User: I have a 72-residue minibinder aimed at a DUF4123 domain-containing protein from Stenotrophomonas, and I want to understand what improves it. These are the two chains.
Target sequence: MEYAIVDAAASPQIANVLGGYATSGIAWPLFEHQPEASSADVGPWLIQLNGDGWVRRWLLNLEARPGRVCWVTSDEPVGAVIEHLQARLEVRLSDGGLALFRFWDGRALYRVWTVMTREQKRAFMAPFLRWSVWLQGQQWQLDRDVVEKS
Starting binder sequence: MRRYVDFDFDNARDVEVIDYRDVLYEIIEAADDNGEVHFVIYYRKDGELYAHLVSPGASEEEIKETVRELAE
How does the starting design sit on the target?

Model: In the model, it makes two main kinds of contact. Its N-terminal loop lies along a target strand: V5 pairs backbone to backbone with the target's L98 and L100, and Y4 packs on P35, E36, E90, L98 and A99 nearby. The binder's last strand pairs with another stretch of the target, L49 and A51 bonding to the backbone of R92 and, for A51, S94.

The rest faces a target helix rich in arginine. Binder D14 forms a salt bridge with the target's R111, D10 with R65 and R107, and D6 with R102. Binder Y42, E26 and I28 all pack on R111, while R44 and L49 reach the far end of the helix, around V115 to Q120.

Keep one caveat in mind: the structures are computed, and every effect I describe rests on how a structure prediction model scores the interface, not on a measurement.

User: Then let's go change by change. Before I put Y4->D/D14->Y/Y50->L on the order sheet, tell me: does it hurt binding?

Model: Yes, predicted binding suffers badly, so the incumbent stays. Y4 starts out packed among the target's P35, E36, E90, L98, A99 and L100, D14 holds its salt bridge with R111, and Y50 lies on R92. The model finds no reliable placement for any of the three replacements. A plausible reason is charge: D4 brings a negative group towards E36 and E90, while Y14 gives up the one facing R111. With three changes at once, the blame can't be divided.

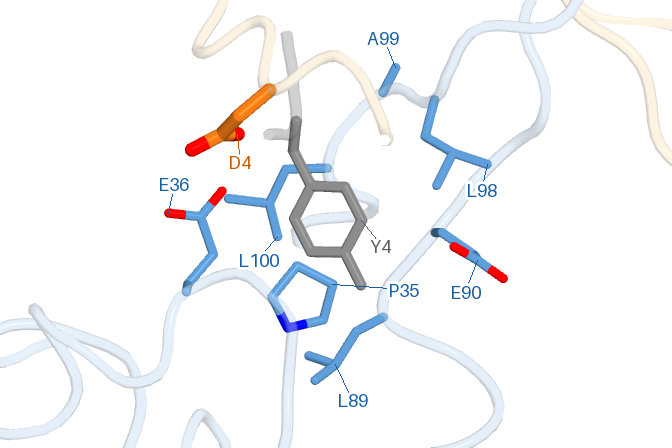
Y4->D with the old side chain in gray, the new one in orange and the target's P35, E36, L89, E90, L98, A99 and L100 in blue. In every panel, a dashed line is a polar contact in that particular model; the description keeps to bonds found in a majority of the models.

User: Tell me whether the V5->T variant gains or loses affinity for the target.

Model: It loses affinity, by a wide margin in the prediction, and the incumbent is unchanged. V5 sits in the N-terminal loop, its side chain against the target's L93 and A99 and its backbone bonded to L98 and L100. T5 has no trustworthy position in the model, so its new contacts can't be read. Threonine is about the same size as valine but more polar, which probably suits this greasy spot less well.

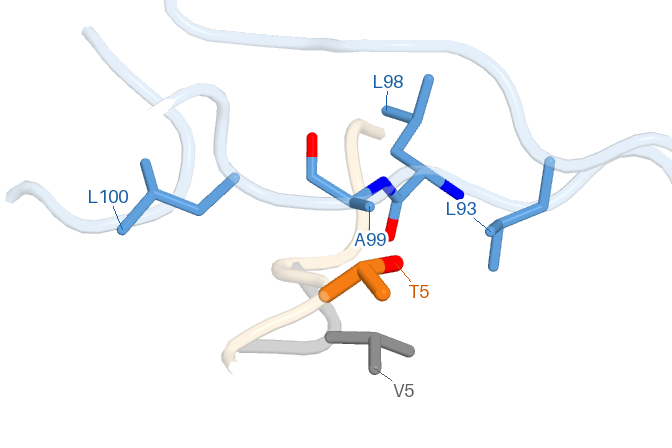
V5->T beside the target's L93, L98, A99 and L100.

User: Would the L49->Y variant bind the target less well than the incumbent?

Model: Yes, much less well, as predicted, so L49 remains. This residue is in the binder's last strand, where its side chain packs on the target's M116 and Q120 while its backbone pairs with R92. The model can't place Y49 with any certainty. Tyrosine is much bulkier than leucine, and my inference is that the space here doesn't accommodate it.

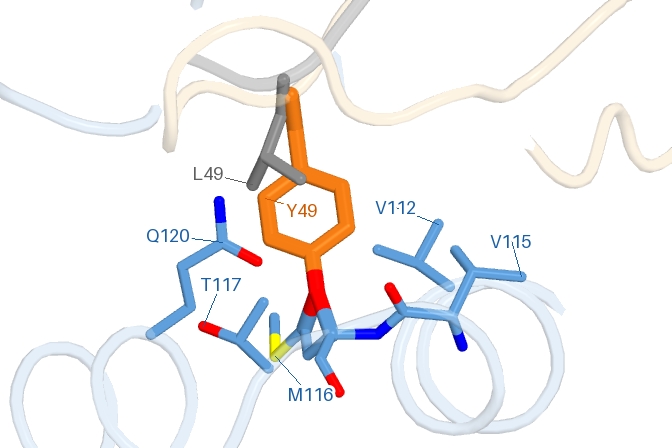
L49->Y beside the target's V112, V115, M116, T117 and Q120.

User: Verdict on R44->S?

Model: Beneficial: the variant is predicted to bind better, and it becomes the incumbent. In the third strand, the R44 side chain hydrogen-bonds to the backbone of the target's V115 and packs on T117. S44 gives up both and hydrogen-bonds to Q120 instead. Away from the change, Y4 loses its contact with P35. Perhaps a short polar side chain is all this spot needs, without the bulk and charge of arginine.

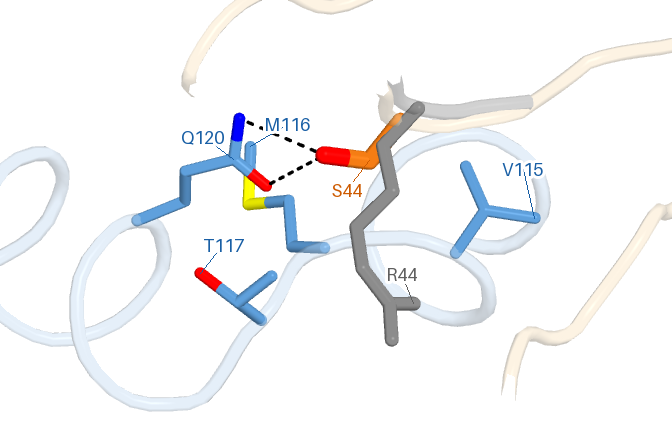
R44->S beside the target's V115, M116, T117 and Q120.

User: With S44 in place, would you keep the F9->Y variant or drop it?

Model: Either way; predicted binding doesn't shift, and the incumbent keeps F9. Both side chains, in the loop before the first strand, pack on the target's R107 and A108. Tyrosine keeps the aromatic ring and adds a hydroxyl, but that hydroxyl finds no new partner in the model, which fits the flat result.

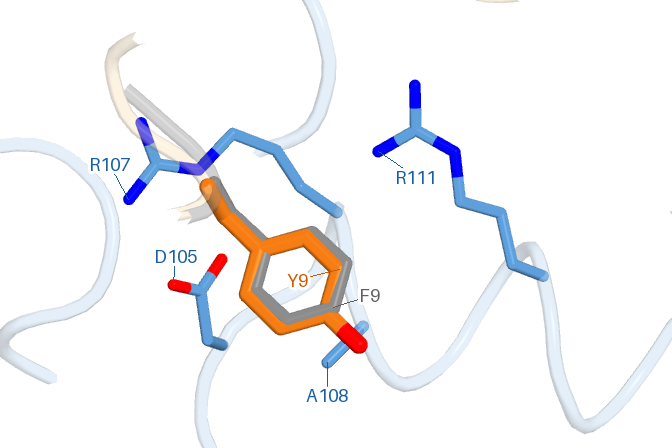
F9->Y beside the target's D105, R107, A108 and R111.

User: Before I put F9->W on the order sheet, tell me: does it hurt binding?

Model: No, it's essentially neutral in the prediction, so F9 stays. W9 still packs on the target's R107 and A108, extends to R111, and gains a hydrogen bond from its own backbone to R107. Meanwhile, the neighbouring D10 loses its salt bridge with R65. The gains from a larger aromatic may simply be cancelled by that lost charge pair.

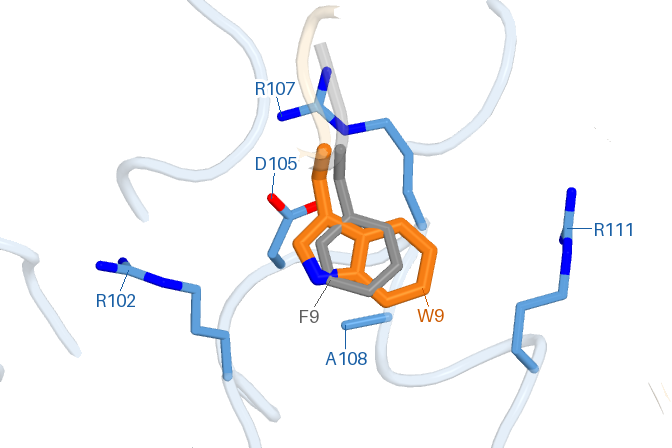
F9->W beside the target's R102, D105, R107, A108 and R111.

User: Tell me whether the F9->Q variant gains or loses affinity for the target.

Model: It gains affinity, according to the prediction, and Q9 joins the incumbent. F9 packs on the target's R107 and A108; Q9 keeps A108, swaps R107 for D105, and hydrogen-bonds to R111. The cost is a hydrogen bond between binder Y4 and the target's E90. Since tyrosine and tryptophan leave binding level here, an aromatic ring doesn't seem essential, and the polar link to R111 is the likelier source of the gain.

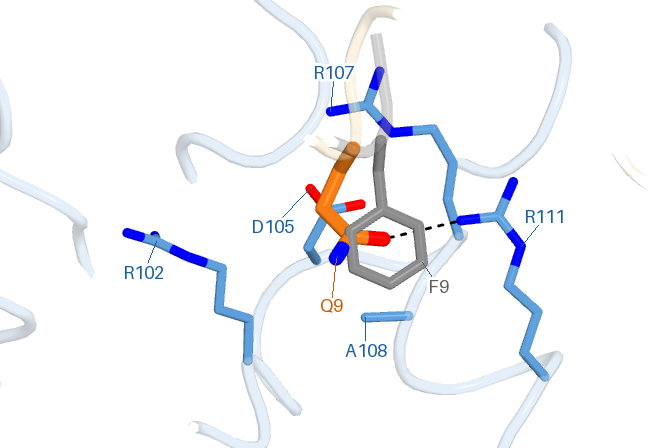
F9->Q beside the target's R102, D105, R107, A108 and R111.

User: Would the Y42->I variant bind the target less well than the incumbent?

Model: No, about as well, as far as the model can tell, and Y42 is retained. Y42, in the third strand, packs on the target's R111, V112 and V115, whereas I42 only grazes them. Elsewhere, Y4 regains its hydrogen bond to E90 and Q9 loses A108. The regained bond may make up for the thinner contact at 42, though the contacts don't settle it.

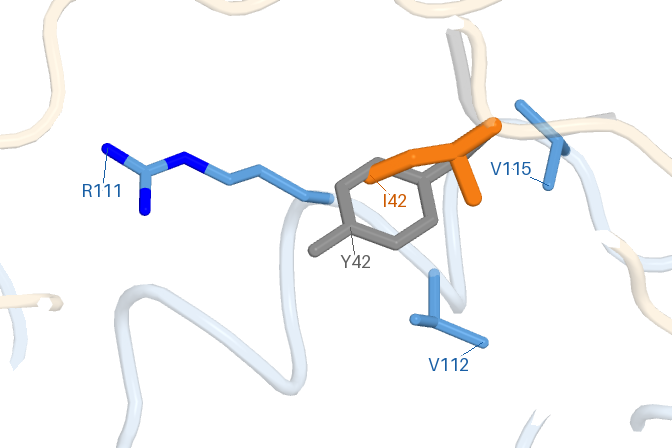
Y42->I beside the target's R111, V112 and V115.

User: Verdict on Y43->L?

Model: Neutral, by prediction, so the incumbent carries on with Y43. That tyrosine is next door in the same strand but has only marginal contact with the target's S94 and V115. L43 keeps a faint touch on V115 alone, while Y4 again picks up its hydrogen bond to E90. A side chain with so little contact probably has little to lose.

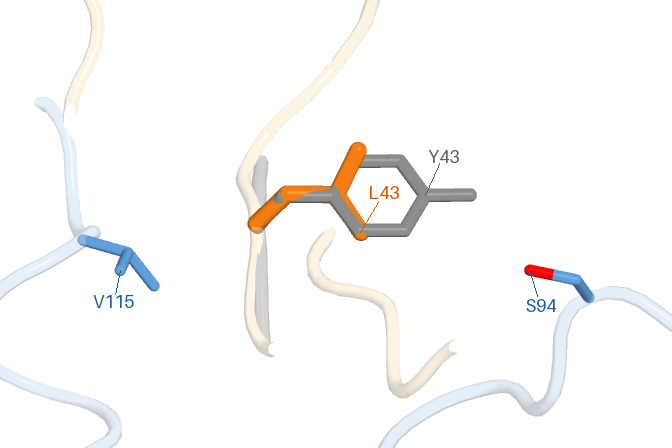
Y43->L beside the target's S94 and V115.

User: Would you keep the A12->Y/I28->Q/G47->M variant or drop it?

Model: Drop it; predicted binding suffers heavily, and the incumbent stands. Locally, nothing looks wrong. Y12 packs on the target's R111, which A12 hardly reaches; Q28 stays on R111 as I28 does; and M47 adds E119 while its backbone keeps the hydrogen bond to Q120. R2 also gains P35, and S44 bonds to the backbone of V115.

The damage shows in the N-terminal loop, where Y4 loses E36 and L98 and V5 loses its backbone pairing with L98. That loosening is the likeliest sign of trouble, but which change causes it is unknown.

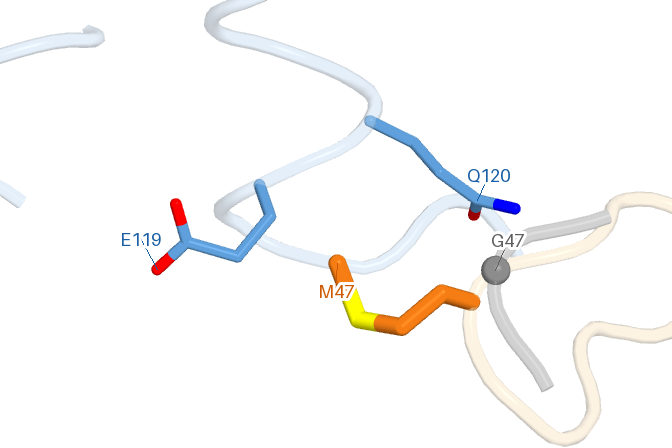
G47->M beside the target's E119 and Q120.

User: Before I put E48->R on the order sheet, tell me: does it hurt binding?

Model: No, it's predicted to be neutral, and E48 is kept. E48, at the start of the last strand, makes only light contact with the target's R92 and Q120. R48 packs on R92 even though both are positively charged. Elsewhere, R2 gains L98, Y4 gains P35 and L24 gains T114. Those additions may offset the repulsion between like charges.

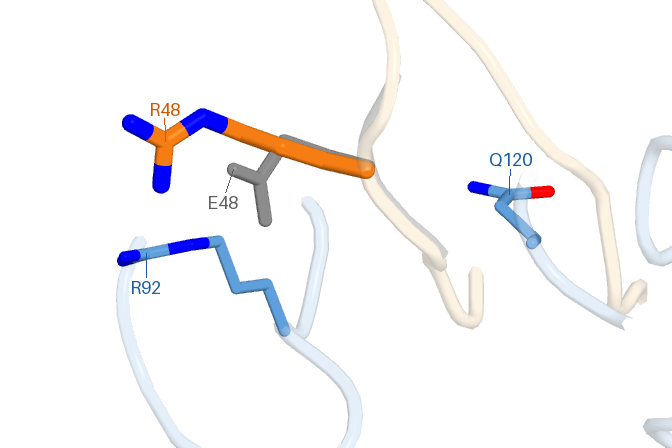
E48->R beside the target's R92 and Q120.

User: Tell me whether the Y42->H/L49->H/L53->M variant gains or loses affinity for the target.

Model: It loses affinity, and the predicted drop is large; the incumbent is unchanged. Y42 packs on the target's R111, V112 and V115, L49 on V91, V112, M116 and Q120, and L53 on L93. None of the new side chains settles into a dependable position. Putting a polar histidine in L49's mostly greasy surroundings is a reasonable suspect, especially as tyrosine fails there on its own, but this trio doesn't isolate it.

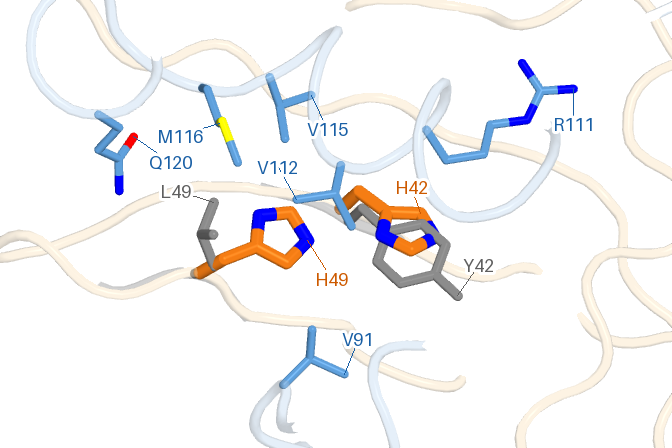
L49->H and Y42->H beside the target's V91, R111, V112, V115, M116 and Q120.

User: Would the Y50->I variant bind the target less well than the incumbent?

Model: No, about as well in the prediction, so Y50 stays. Y50, in the last strand, packs on the target's R92; I50 moves to S94 instead. Y4 gains P35 and L24 gains T114, while Y42 loses R111. Contacts are traded rather than simply lost, which is in keeping with no net change.

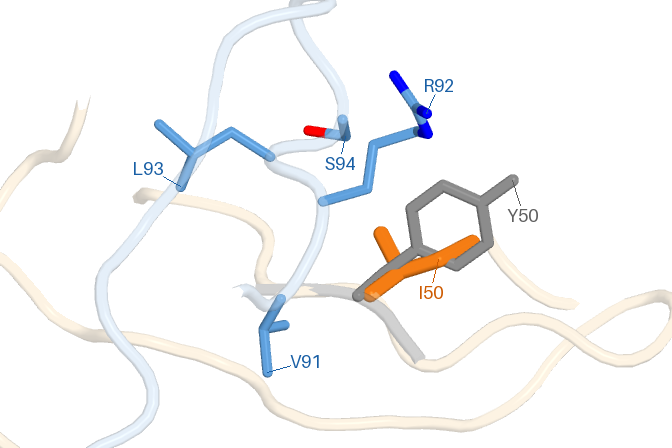
Y50->I beside the target's V91, R92, L93 and S94.

User: Verdict on Y4->R/E26->Y/Y42->F?

Model: Beneficial: predicted binding improves, and all three changes enter the incumbent. R4 keeps the packing on the target's L98, A99 and L100, adds P35 and a hydrogen bond to Q34, and forms salt bridges with E36 and E90. Y26 packs on Y110 and T114 as well as the R111 that E26 already touches. F42 holds the same three residues as Y42.

M1 now packs on H33, Q34 and P35, though V5 loses L93 and Q9 loses A108. Opposite charges at position 4 offer the clearest rationale, but the three changes arrive together and the credit can't be assigned.

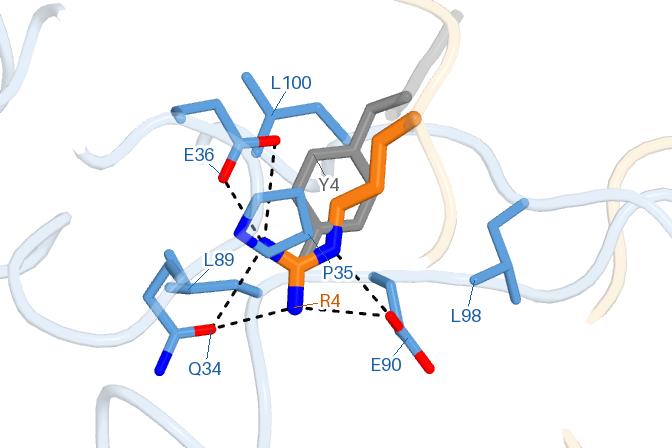
Y4->R beside the target's Q34, P35, E36, L89, E90, L98 and L100.

User: Building on that, would you keep the I28->L variant or drop it?

Model: Either way; binding isn't predicted to shift, and I28 remains. Both side chains, in the second strand, pack on the target's R111. They are equal in size and equally greasy, so a level result is unsurprising.

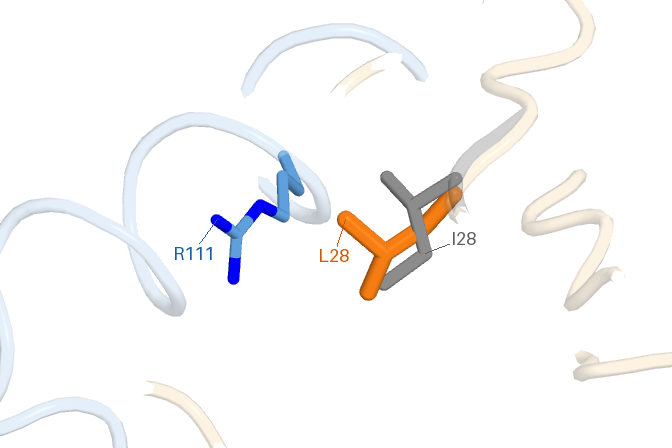
I28->L beside the target's R111.

User: Before I put Y43->F on the order sheet, tell me: does it hurt binding?

Model: No, it's essentially neutral by prediction, and the incumbent keeps Y43. Phenylalanine makes the same faint contact with the target's S94 and V115 as tyrosine does. Together with the leucine result, this suggests that neither the hydroxyl nor the ring matters much here.

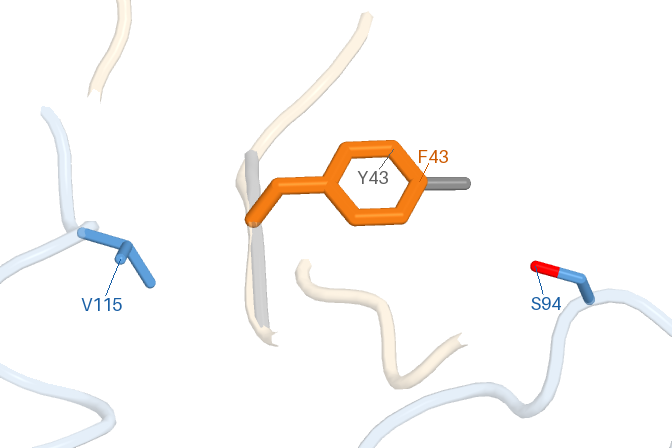
Y43->F beside the target's S94 and V115.

User: Tell me whether the R2->Y variant gains or loses affinity for the target.

Model: Neither; predicted affinity is unchanged, and R2 stays. The R2 side chain hydrogen-bonds to the backbone of the target's G96 and packs on L98. Y2 loses that bond, keeps L98 and adds P35, while M1 lets go of H33 and Q34. The new packing may balance what is lost.

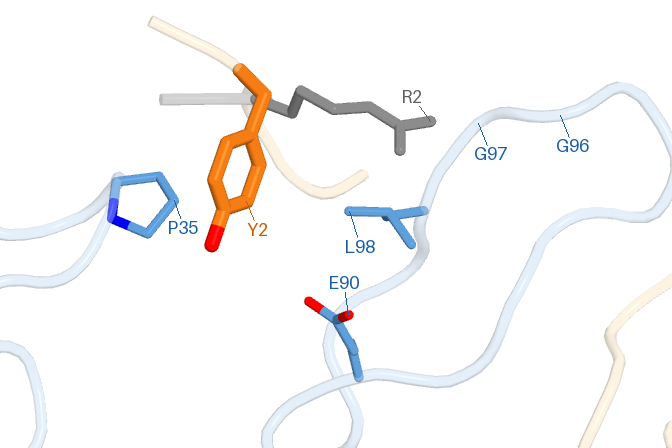
R2->Y beside the target's P35, E90, G96, G97 and L98.

User: So which design comes out on top, and what does this target want from a binder?

Model: The best design is the incumbent carrying Y4->R, F9->Q, E26->Y, Y42->F and R44->S. It is predicted to bind far better than the start, with a confidently modelled interface.
Final binder sequence: MRRRVDFDQDNARDVEVIDYRDVLYYIIEAADDNGEVHFVIFYSKDGELYAHLVSPGASEEEIKETVRELAE

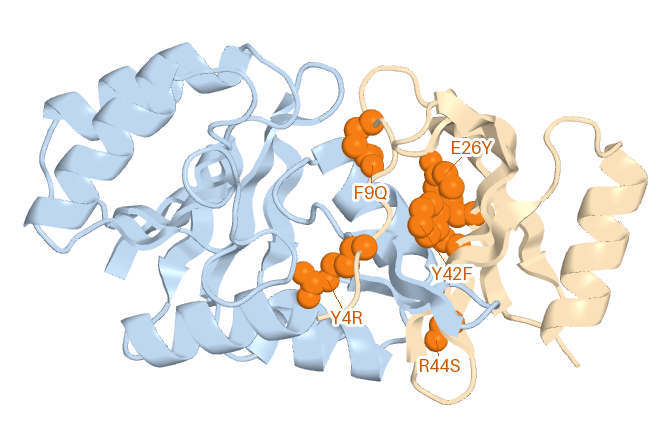
The whole final complex, with the target in pale blue, the binder in pale orange and the side chains that differ from the start as orange spheres.

As for the target, the predictions favor a binder that matches its charges at the edges and stays greasy and well fitted at two anchor points. Those anchors are V5, against the strand around L98 to L100, and L49, against V91, V112 and M116. Keep them: a polar threonine at 5 and a bulky tyrosine at 49 are each predicted to be very costly.

At position 4, next to the target's E36 and E90, a long positive side chain looks suitable and a negative one looks risky, though both were tried only alongside other changes. Facing the target's arginines, acids at 6, 10 and 14 form salt bridges worth preserving; only 14 was altered, and not alone. At 9, glutamine is favored over the aromatics, and at 44, a small polar serine over arginine.

Aromatics at 26 and 42 pack well along the helix, but their share of the gain is unproven, and isoleucine at 42 does about as well as tyrosine. Positions 2, 28, 43, 48 and 50 tolerate the single swaps tried, so they're poor places to look for large gains. Be wary of bundled changes that disturb the N-terminal loop, even when each new side chain seems to make good contact.